The target is a flavodoxin domain-containing protein from a Christensenellaceae bacterium.

Target sequence: MKKIVIYKSKYGATKRYADCIAGKLGCDAFSMDAIKPEKLNLYDIIIIGSNIRMFKIGFSDFVHANADILRDKKIVFFAVGAMPPETLEEQEKLRAEALENFLTDAPMYYLKGDWNKEKMSFFDRLIANMAEKALSKKFPEKVSEFKGSGFSESAIAPIIESVEEIEKG

Starting binder sequence: SAADELFDVAEEQFEEYDPDSEEALEDIEYIAEMSSDQLLEILKAIYELAGGDDPEELEELYDRIRERAARILAEARRLRRR

Computed backbone of the complex, before any changes:
Amino acid sequence: MKKIVIYKSKYGATKRYADCIAGKLGCDAFSMDAIKPEKLNLYDIIIIGSNIRMFKIGFSDFVHANADILRDKKIVFFAVGAMPPETLEEQEKLRAEALENFLTDAPMYYLKGDWNKEKMSFFDRLIANMAEKALSKKFPEKVSEFKGSGFSESAIAPIIESVEEIEKG
Amino acid sequence: SAADELFDVAEEQFEEYDPDSEEALEDIEYIAEMSSDQLLEILKAIYELAGGDDPEELEELYDRIRERAARILAEARRLRRR
């Protein structure tokens, strides 16, 4: 089966994960901005990744815009955030917002990304600063946990296994 | 109040912005002109995380942030016309 990784990365962690996944699978990785959606017709398995922001996943517009092409594909999703959702309820809410109905059974994996305010845009830093303030009152230990880089190459193993299961079946 | 504390954080960042940064001014323009639903949804999530439960307080926070951004944008445009 022919595979591709496509990603949308604002600050680099999503790209790092995409490159690692592609390397393990022996396939190419492309930025969503660099690929024409019609190219996806050449592939059987599409691995799609992007950043999470609070309650929205960055690939949702791409998925909604290209639903016709994606409908006949095997898809594995990953979403990268400094504070990925921990509960099934939170994860299901993010999925429902991001995906079309025909993709509700596609696996989605949540990966820990970076919290480097120096690299953030003005807007993202504004949101980050207010979120830190809000969190520091209720969950001060969580604020200290997500500073810096959260990238973990070993965290992609379930994604690789999921793709390998799709290839077997 | 939770809204006042959150606005103080936002105001501190607005006060420190680099007026020569085109990236910062583009984001400030985005904040001032962004559709109400997107910014309000983000602020609602943060406000509730801070323990806020008053919709009028949330709307006031939203209005203050957008107004502050609009004032920066207007001043930046005035200075660049020289």

All structures and binding effects described here come from computational prediction rather than measurement.

## Variant 1

Problem: How does the starting binder respond to V9S/A10L/D27E/L43M, spread over its first three helices?

Solution: The set is predicted to impair binding, so the start remains the running best. Binder V9 lies against target N129, M130 and K133, whereas the smaller, polar serine reaches only K133. Binder E27 keeps the aspartate's hydrogen bonds but stops packing against target F122. These losses may outweigh the new contact between binder L10 and target L126.

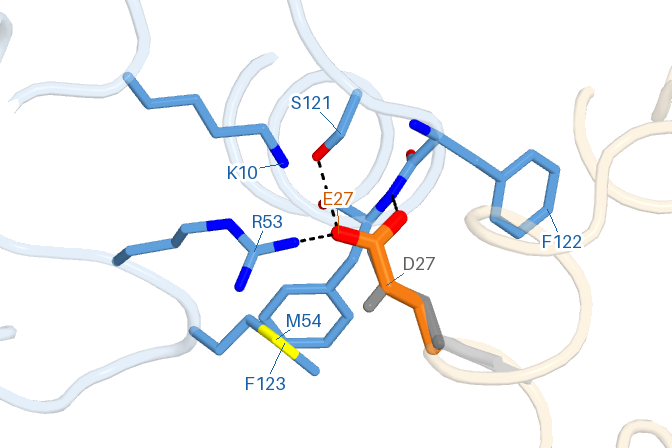
D27E near target S121, F122 and F123, with the old binder laid onto the new pose, the old side chain gray, the new one orange and target residues blue. These views use one predicted model apiece and draw its polar contacts as dashes; the text counts only contacts that most of the models share.

## Variant 2

Problem: What follows from L6Y/E23Q/A24V/M34D, in helix 1, helix 2 and the loop after it?

Solution: This variant is predicted to impair binding severely and is dropped. In the running best, binder L6 rests on target M130 and K133, while binder E23 and A24 adjoin target F122. The variant cannot be placed reliably on the target, so contacts cannot explain the result.

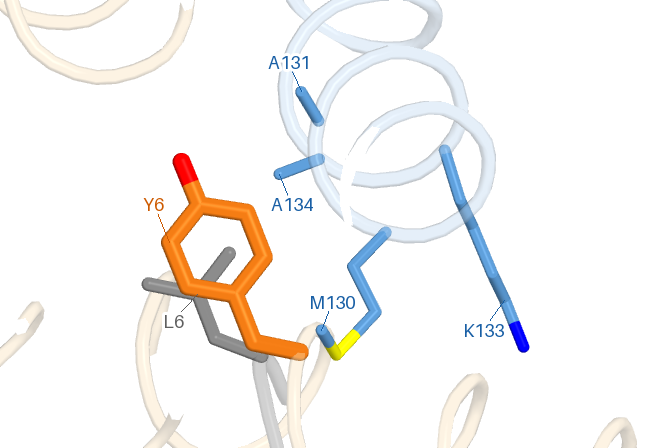
L6Y with target M130, A131, K133 and A134.

## Variant 3

Problem: What does Y17F/A24H/P55E do, with substitutions in the first loop, helix 2 and helix 4?

Solution: Predicted binding is essentially unchanged, and the running best stays. Binder F17 packs against target F122, which the tyrosine only grazes, and binder H24 meets the same ring. Binder position 55 stays off the interface. Binder Q13 loses its hydrogen bonds to the target backbone, so gains and losses may cancel.

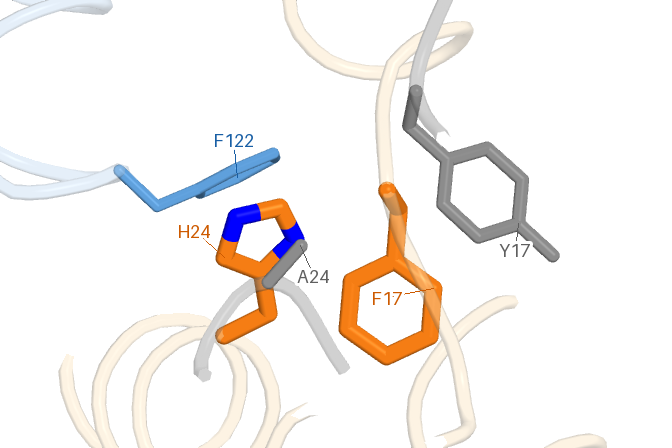
A24H and Y17F with target F122.

## Variant 4

Problem: How does Q13R/Y30F/L43K fare, with a substitution in each of the first three helices?

Solution: It is predicted to impair binding greatly and is discarded. Binder Q13 normally hydrogen-bonds to target N129 and nearby backbone, while binder Y30 and L43 cover target F123 and M130. No dependable pose emerges. Adding positive charge beside target R125 and hydrophobic M130 is a plausible but unconfirmed cause.

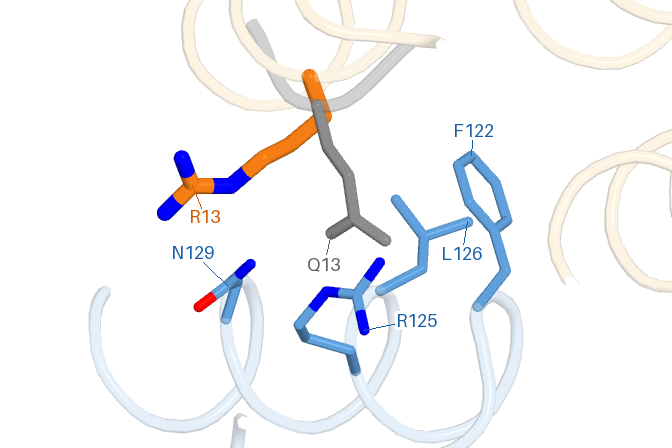
Q13R near target F122, R125, L126 and N129, with the variant laid onto the earlier design's pose.

## Variant 5

Problem: What happens when Y17F in the first loop is paired with A45H/L49M in helix 3?

Solution: Together they are predicted to improve binding, and all three enter the running best. Binder F17 again settles against target F122, and H45 takes over the alanine's contact with target F55. Binder M49 keeps the leucine's contacts with target A134 and L135 and adds F55 and A131. Its flexible chain may suit this hydrophobic patch, though no substitution can be credited alone.

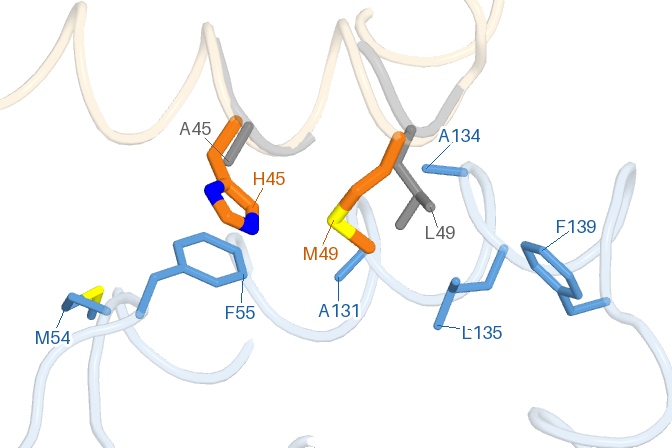
L49M and A45H with target M54, F55, A131, A134 and L135.

## Variant 6

Problem: What is the effect of D27Q/I31F in helix 2 combined with H45W/I46F in helix 3?

Solution: The combination is predicted to impair binding and is not kept. Binder W45 and F46 reach new target residues, including M54, but both leave target F55. Binder Q27 loses the aspartate's hydrogen bonds to the backbone of target F122 and F123. The larger rings may shift the fit, gaining contacts at the expense of more useful ones.

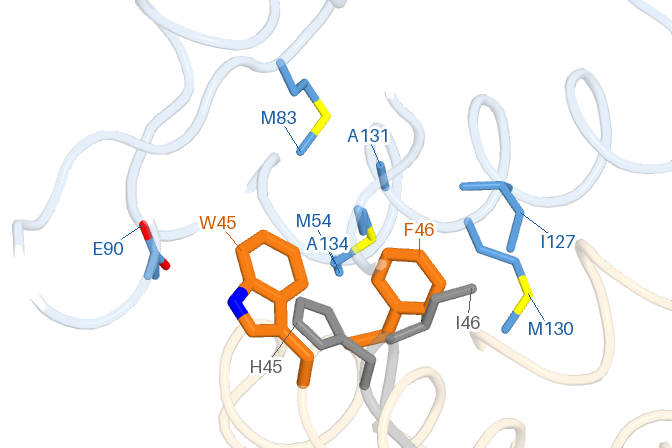
I46F and H45W with target M54, M83, I127, M130, A131 and A134.

## Variant 7

Problem: How does A2E/Y30E/E41D/K44R, across the first three helices, change the picture?

Solution: This variant is predicted to improve binding and becomes the running best. Binder E30 still packs against target F123, as the tyrosine does, and adds a salt bridge to target R53. Binder D41 pairs with target K56, which the glutamate does not steadily reach. Binder E2 only brushes target K137, and R44 makes no lasting contact. Matching acids to the target's basic rim is the likely benefit.

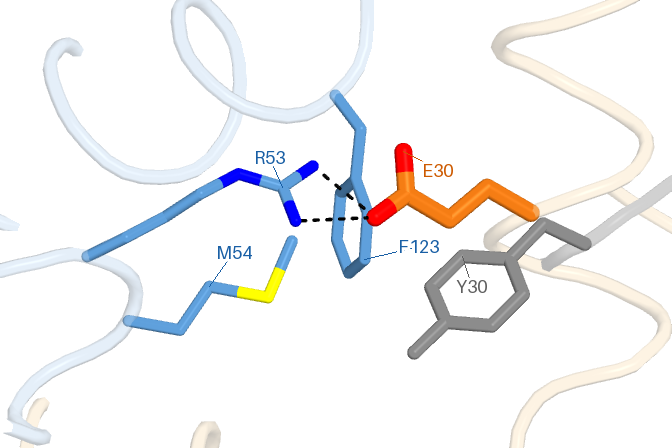
Y30E with target R53, M54 and F123.

## Variant 8

Problem: What comes of Q13Y/D27Q/I42F/H45V, again in the first three helices?

Solution: It is predicted to impair binding sharply, leaving the running best in place. Binder Y13 hydrogen-bonds to target R125 but gives up the glutamine's bonds to N129 and the target backbone. Binder F42 gains target F123 while losing F55 and I127. The bridge from binder E30 to target R53 also disappears, so several disruptions may contribute.

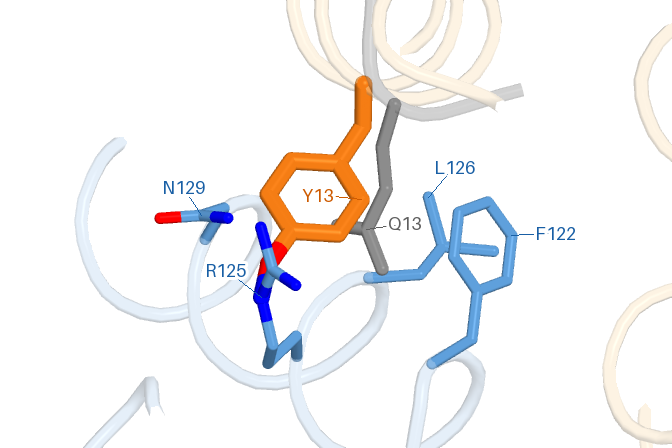
Q13Y with target F122, R125, L126 and N129.

## Variant 9

Problem: How does helix 1 respond to E5R/L6M/Q13H?

Solution: These substitutions are predicted to impair binding heavily, and none is retained. Binder E5 forms a salt bridge with target K137, whereas arginine brings a like charge close to that lysine, probably repelling it. Binder M6 keeps target M130 but loses K133 and A134. Binder H13 preserves the hydrogen bonds to the target backbone, but not the one to N129.

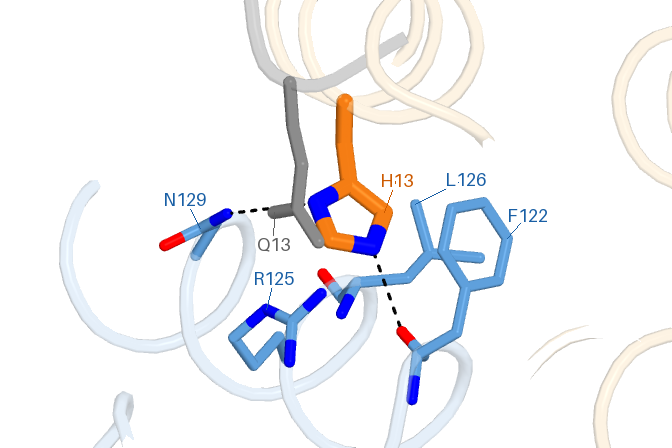
Q13H with target F122, R125, L126 and N129.

## Variant 10

Problem: What does E2D do together with M49Y/A50L/G51D, around the end of helix 3?

Solution: The variant is predicted to impair binding and is set aside. Binder D2 and D51 gain salt bridges to target K137 and K138, and L50 adds packing against K137. However, binder Y49 touches only target A134, abandoning the methionine's contacts with F55, A131 and L135. Exposed charge pairs may be poor compensation for that hydrophobic packing.

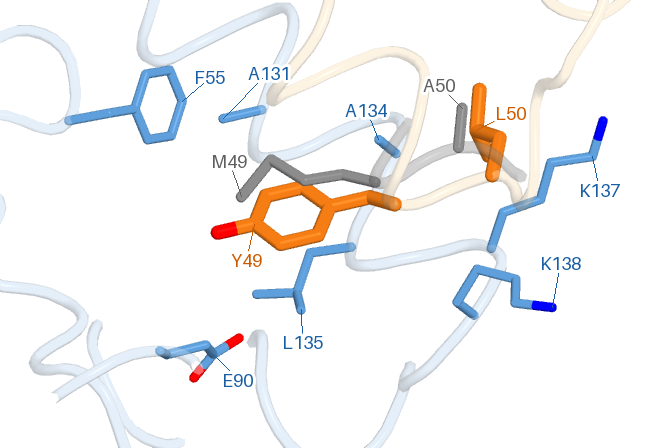
M49Y and A50L with target F55, A131, A134, L135, K137 and K138.

## Variant 11

Problem: Where does F17L/D27E/M49L lead, with substitutions in the first loop and helices 2 and 3?

Solution: Although chemically conservative, it is predicted to impair binding, so the running best holds. Binder L17 still touches target F122, but without an aromatic ring. Binder E27 loses the aspartate's hydrogen bond to the F122 backbone, and L49 no longer reaches target A131. Small losses of fit may add up.

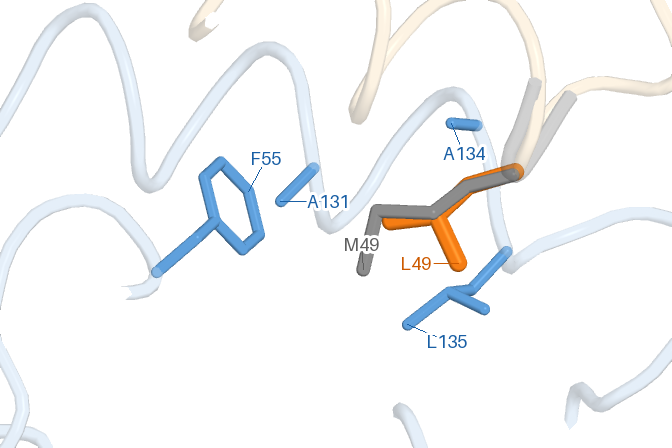
M49L with target F55, A131, A134 and L135.

## Variant 12

Problem: What results from H45S/I46M/A50I in helix 3 plus I65R in helix 4?

Solution: The set is predicted to impair binding substantially and is rejected. Binder S45 still meets target F55, and M46 and I50 actually extend their contacts to target A131 and L135, respectively. Binder R65 loses the isoleucine's faint touch on target M130. Elsewhere, binder R44 approaches the like-charged target K93, and binder Q13 loses its contact with target R125. This suggests a shifted fit, but does not clearly explain so large an effect.

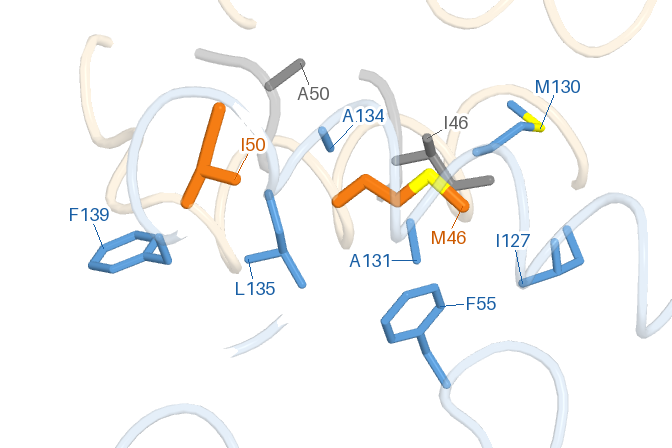
I46M and A50I with target F55, I127, M130, A131, A134 and L135.

## Variant 13

Problem: What does A24H in helix 2 do on its own?

Solution: It is predicted to improve binding and joins the running best. Binder A24 has no steady target contact at this stage, while histidine reaches target F122, plausibly giving that ring another flat surface to rest on. The gain comes even though binder Q13 loses its hydrogen bonds to the target backbone. The same substitution is part of the neutral variant 3, so its value seems to depend on context.

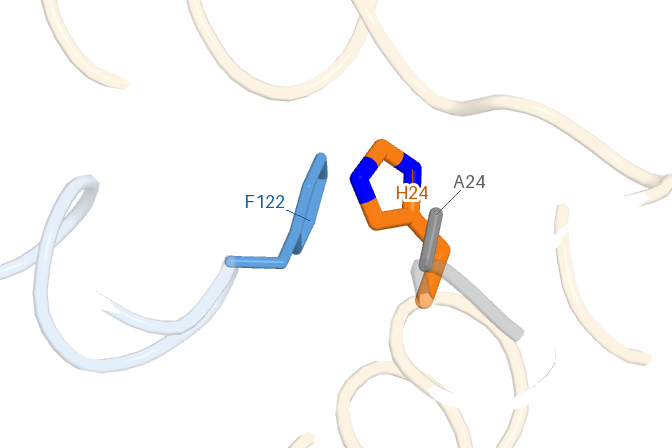
A24H with target F122.

## Variant 14

Problem: How does Q13Y in helix 1 behave as a lone substitution?

Solution: Tyrosine here is predicted to impair binding, so glutamine stays. Binder Q13 packs against target F122, R125 and L126 and hydrogen-bonds to N129, while Y13 retains only L126. Neighboring binder A10 and F14 also lose target contacts. The site appears to suit a slender amide better than a bulky ring.

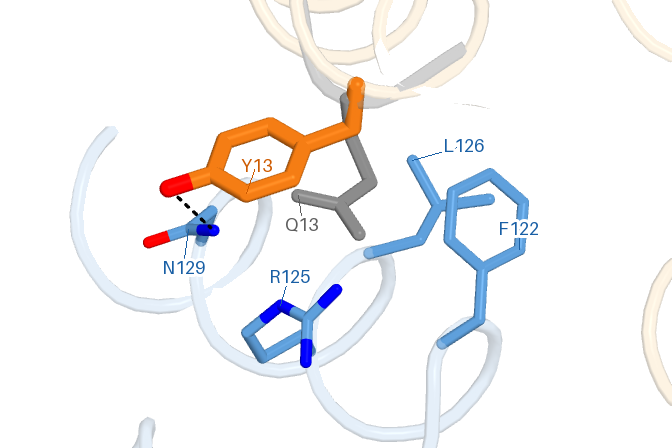
Q13Y with target F122, R125, L126 and N129.

## Variant 15

Problem: What happens with D27N alone, in helix 2?

Solution: It is predicted to leave binding about the same and is not adopted. Like the aspartate, binder N27 hydrogen-bonds to target S121 and the backbone of F122 and F123, and packs against both phenylalanines. Short reach and hydrogen bonding therefore seem to matter more here than charge.

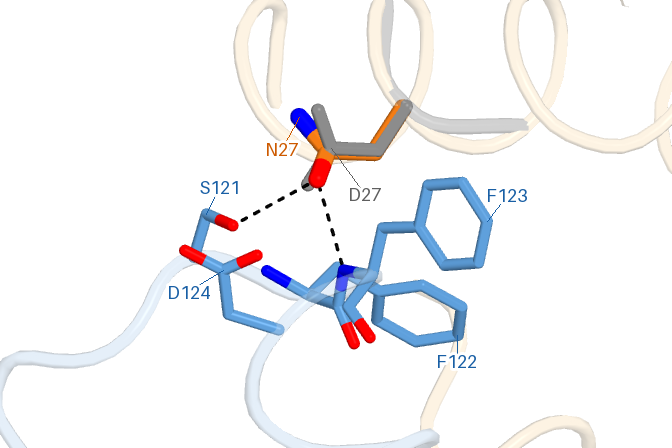
D27N with target S121, F122, F123 and D124.

## Variant 16

Problem: How does D27N/I31F/D41W, in helices 2 and 3, compare?

Solution: This trio is predicted to impair binding strongly and is not carried forward. Binder N27 now loses target S121 and F123, and binder E30 also leaves F123. Binder F31 touches F123 as the isoleucine does, while W41 lies against target K56 with no charge to pair with it. Since D27N alone is neutral, the added rings are the likelier cause, perhaps through crowding.

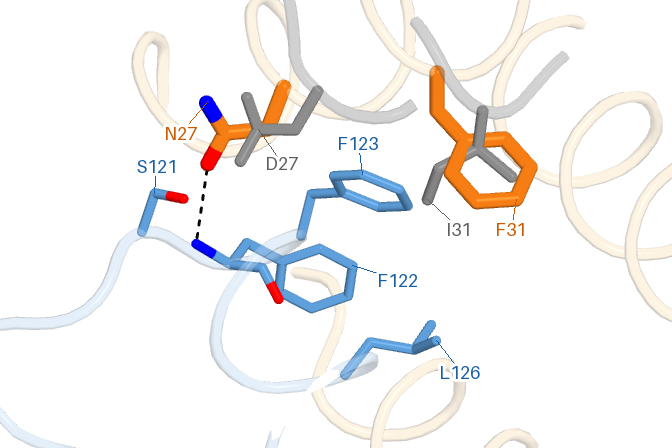
D27N and I31F with target S121, F122, F123 and L126.

## What this target wants

The overall best design is variant 13, which carries A2E/Y17F/A24H/Y30E/E41D/K44R/A45H/L49M. It is predicted to bind far better than the start, with a confidently modelled interface.

Final binder sequence: SEADELFDVAEEQFEEFDPDSEEHLEDIEEIAEMSSDQLLDILRHIYEMAGGDDPEELEELYDRIRERAARILAEARRLRRR

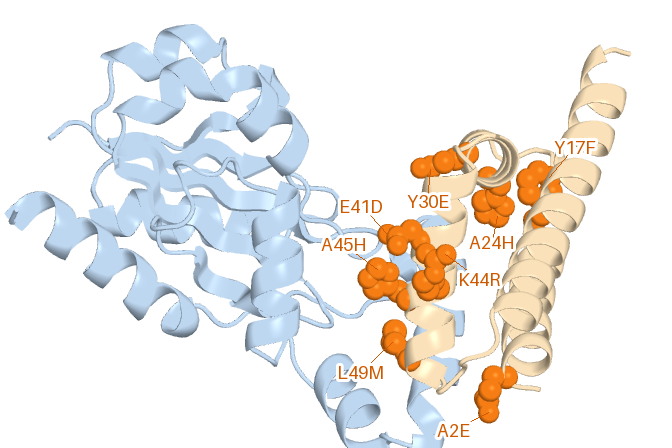
The whole final complex, with the target pale blue, the binder pale orange and side chains that differ from the start as orange spheres.

The predictions favor close, nonpolar cover of the target's exposed hydrophobic residues. Rings at binder F14, F17 and H24 surround target F122, and binder I31 and M34 cover F123. Aliphatic binder L6, V9, L43 and I46 gather around target M130. Binder I42, H45, I46 and M49 meet target F55, with the flexible methionine also reaching A131 and L135.

Among polar positions, they favor glutamine at binder 13, facing target N129, and a short aspartate or asparagine at binder 27, facing target S121 and the adjoining backbone. Acids at binder 5 and 30 complement target K137 and R53.

The predictions argue against an aromatic ring replacing binder Q13. Less certainly, because these substitutions come in groups, they also disfavor longer side chains at binder 27, bulky aromatics at 31, 42, 46 and 49, and positive charge near the target's basic rim. Extra contacts generally appear not to pay when they displace the packing and hydrogen bonds already in place.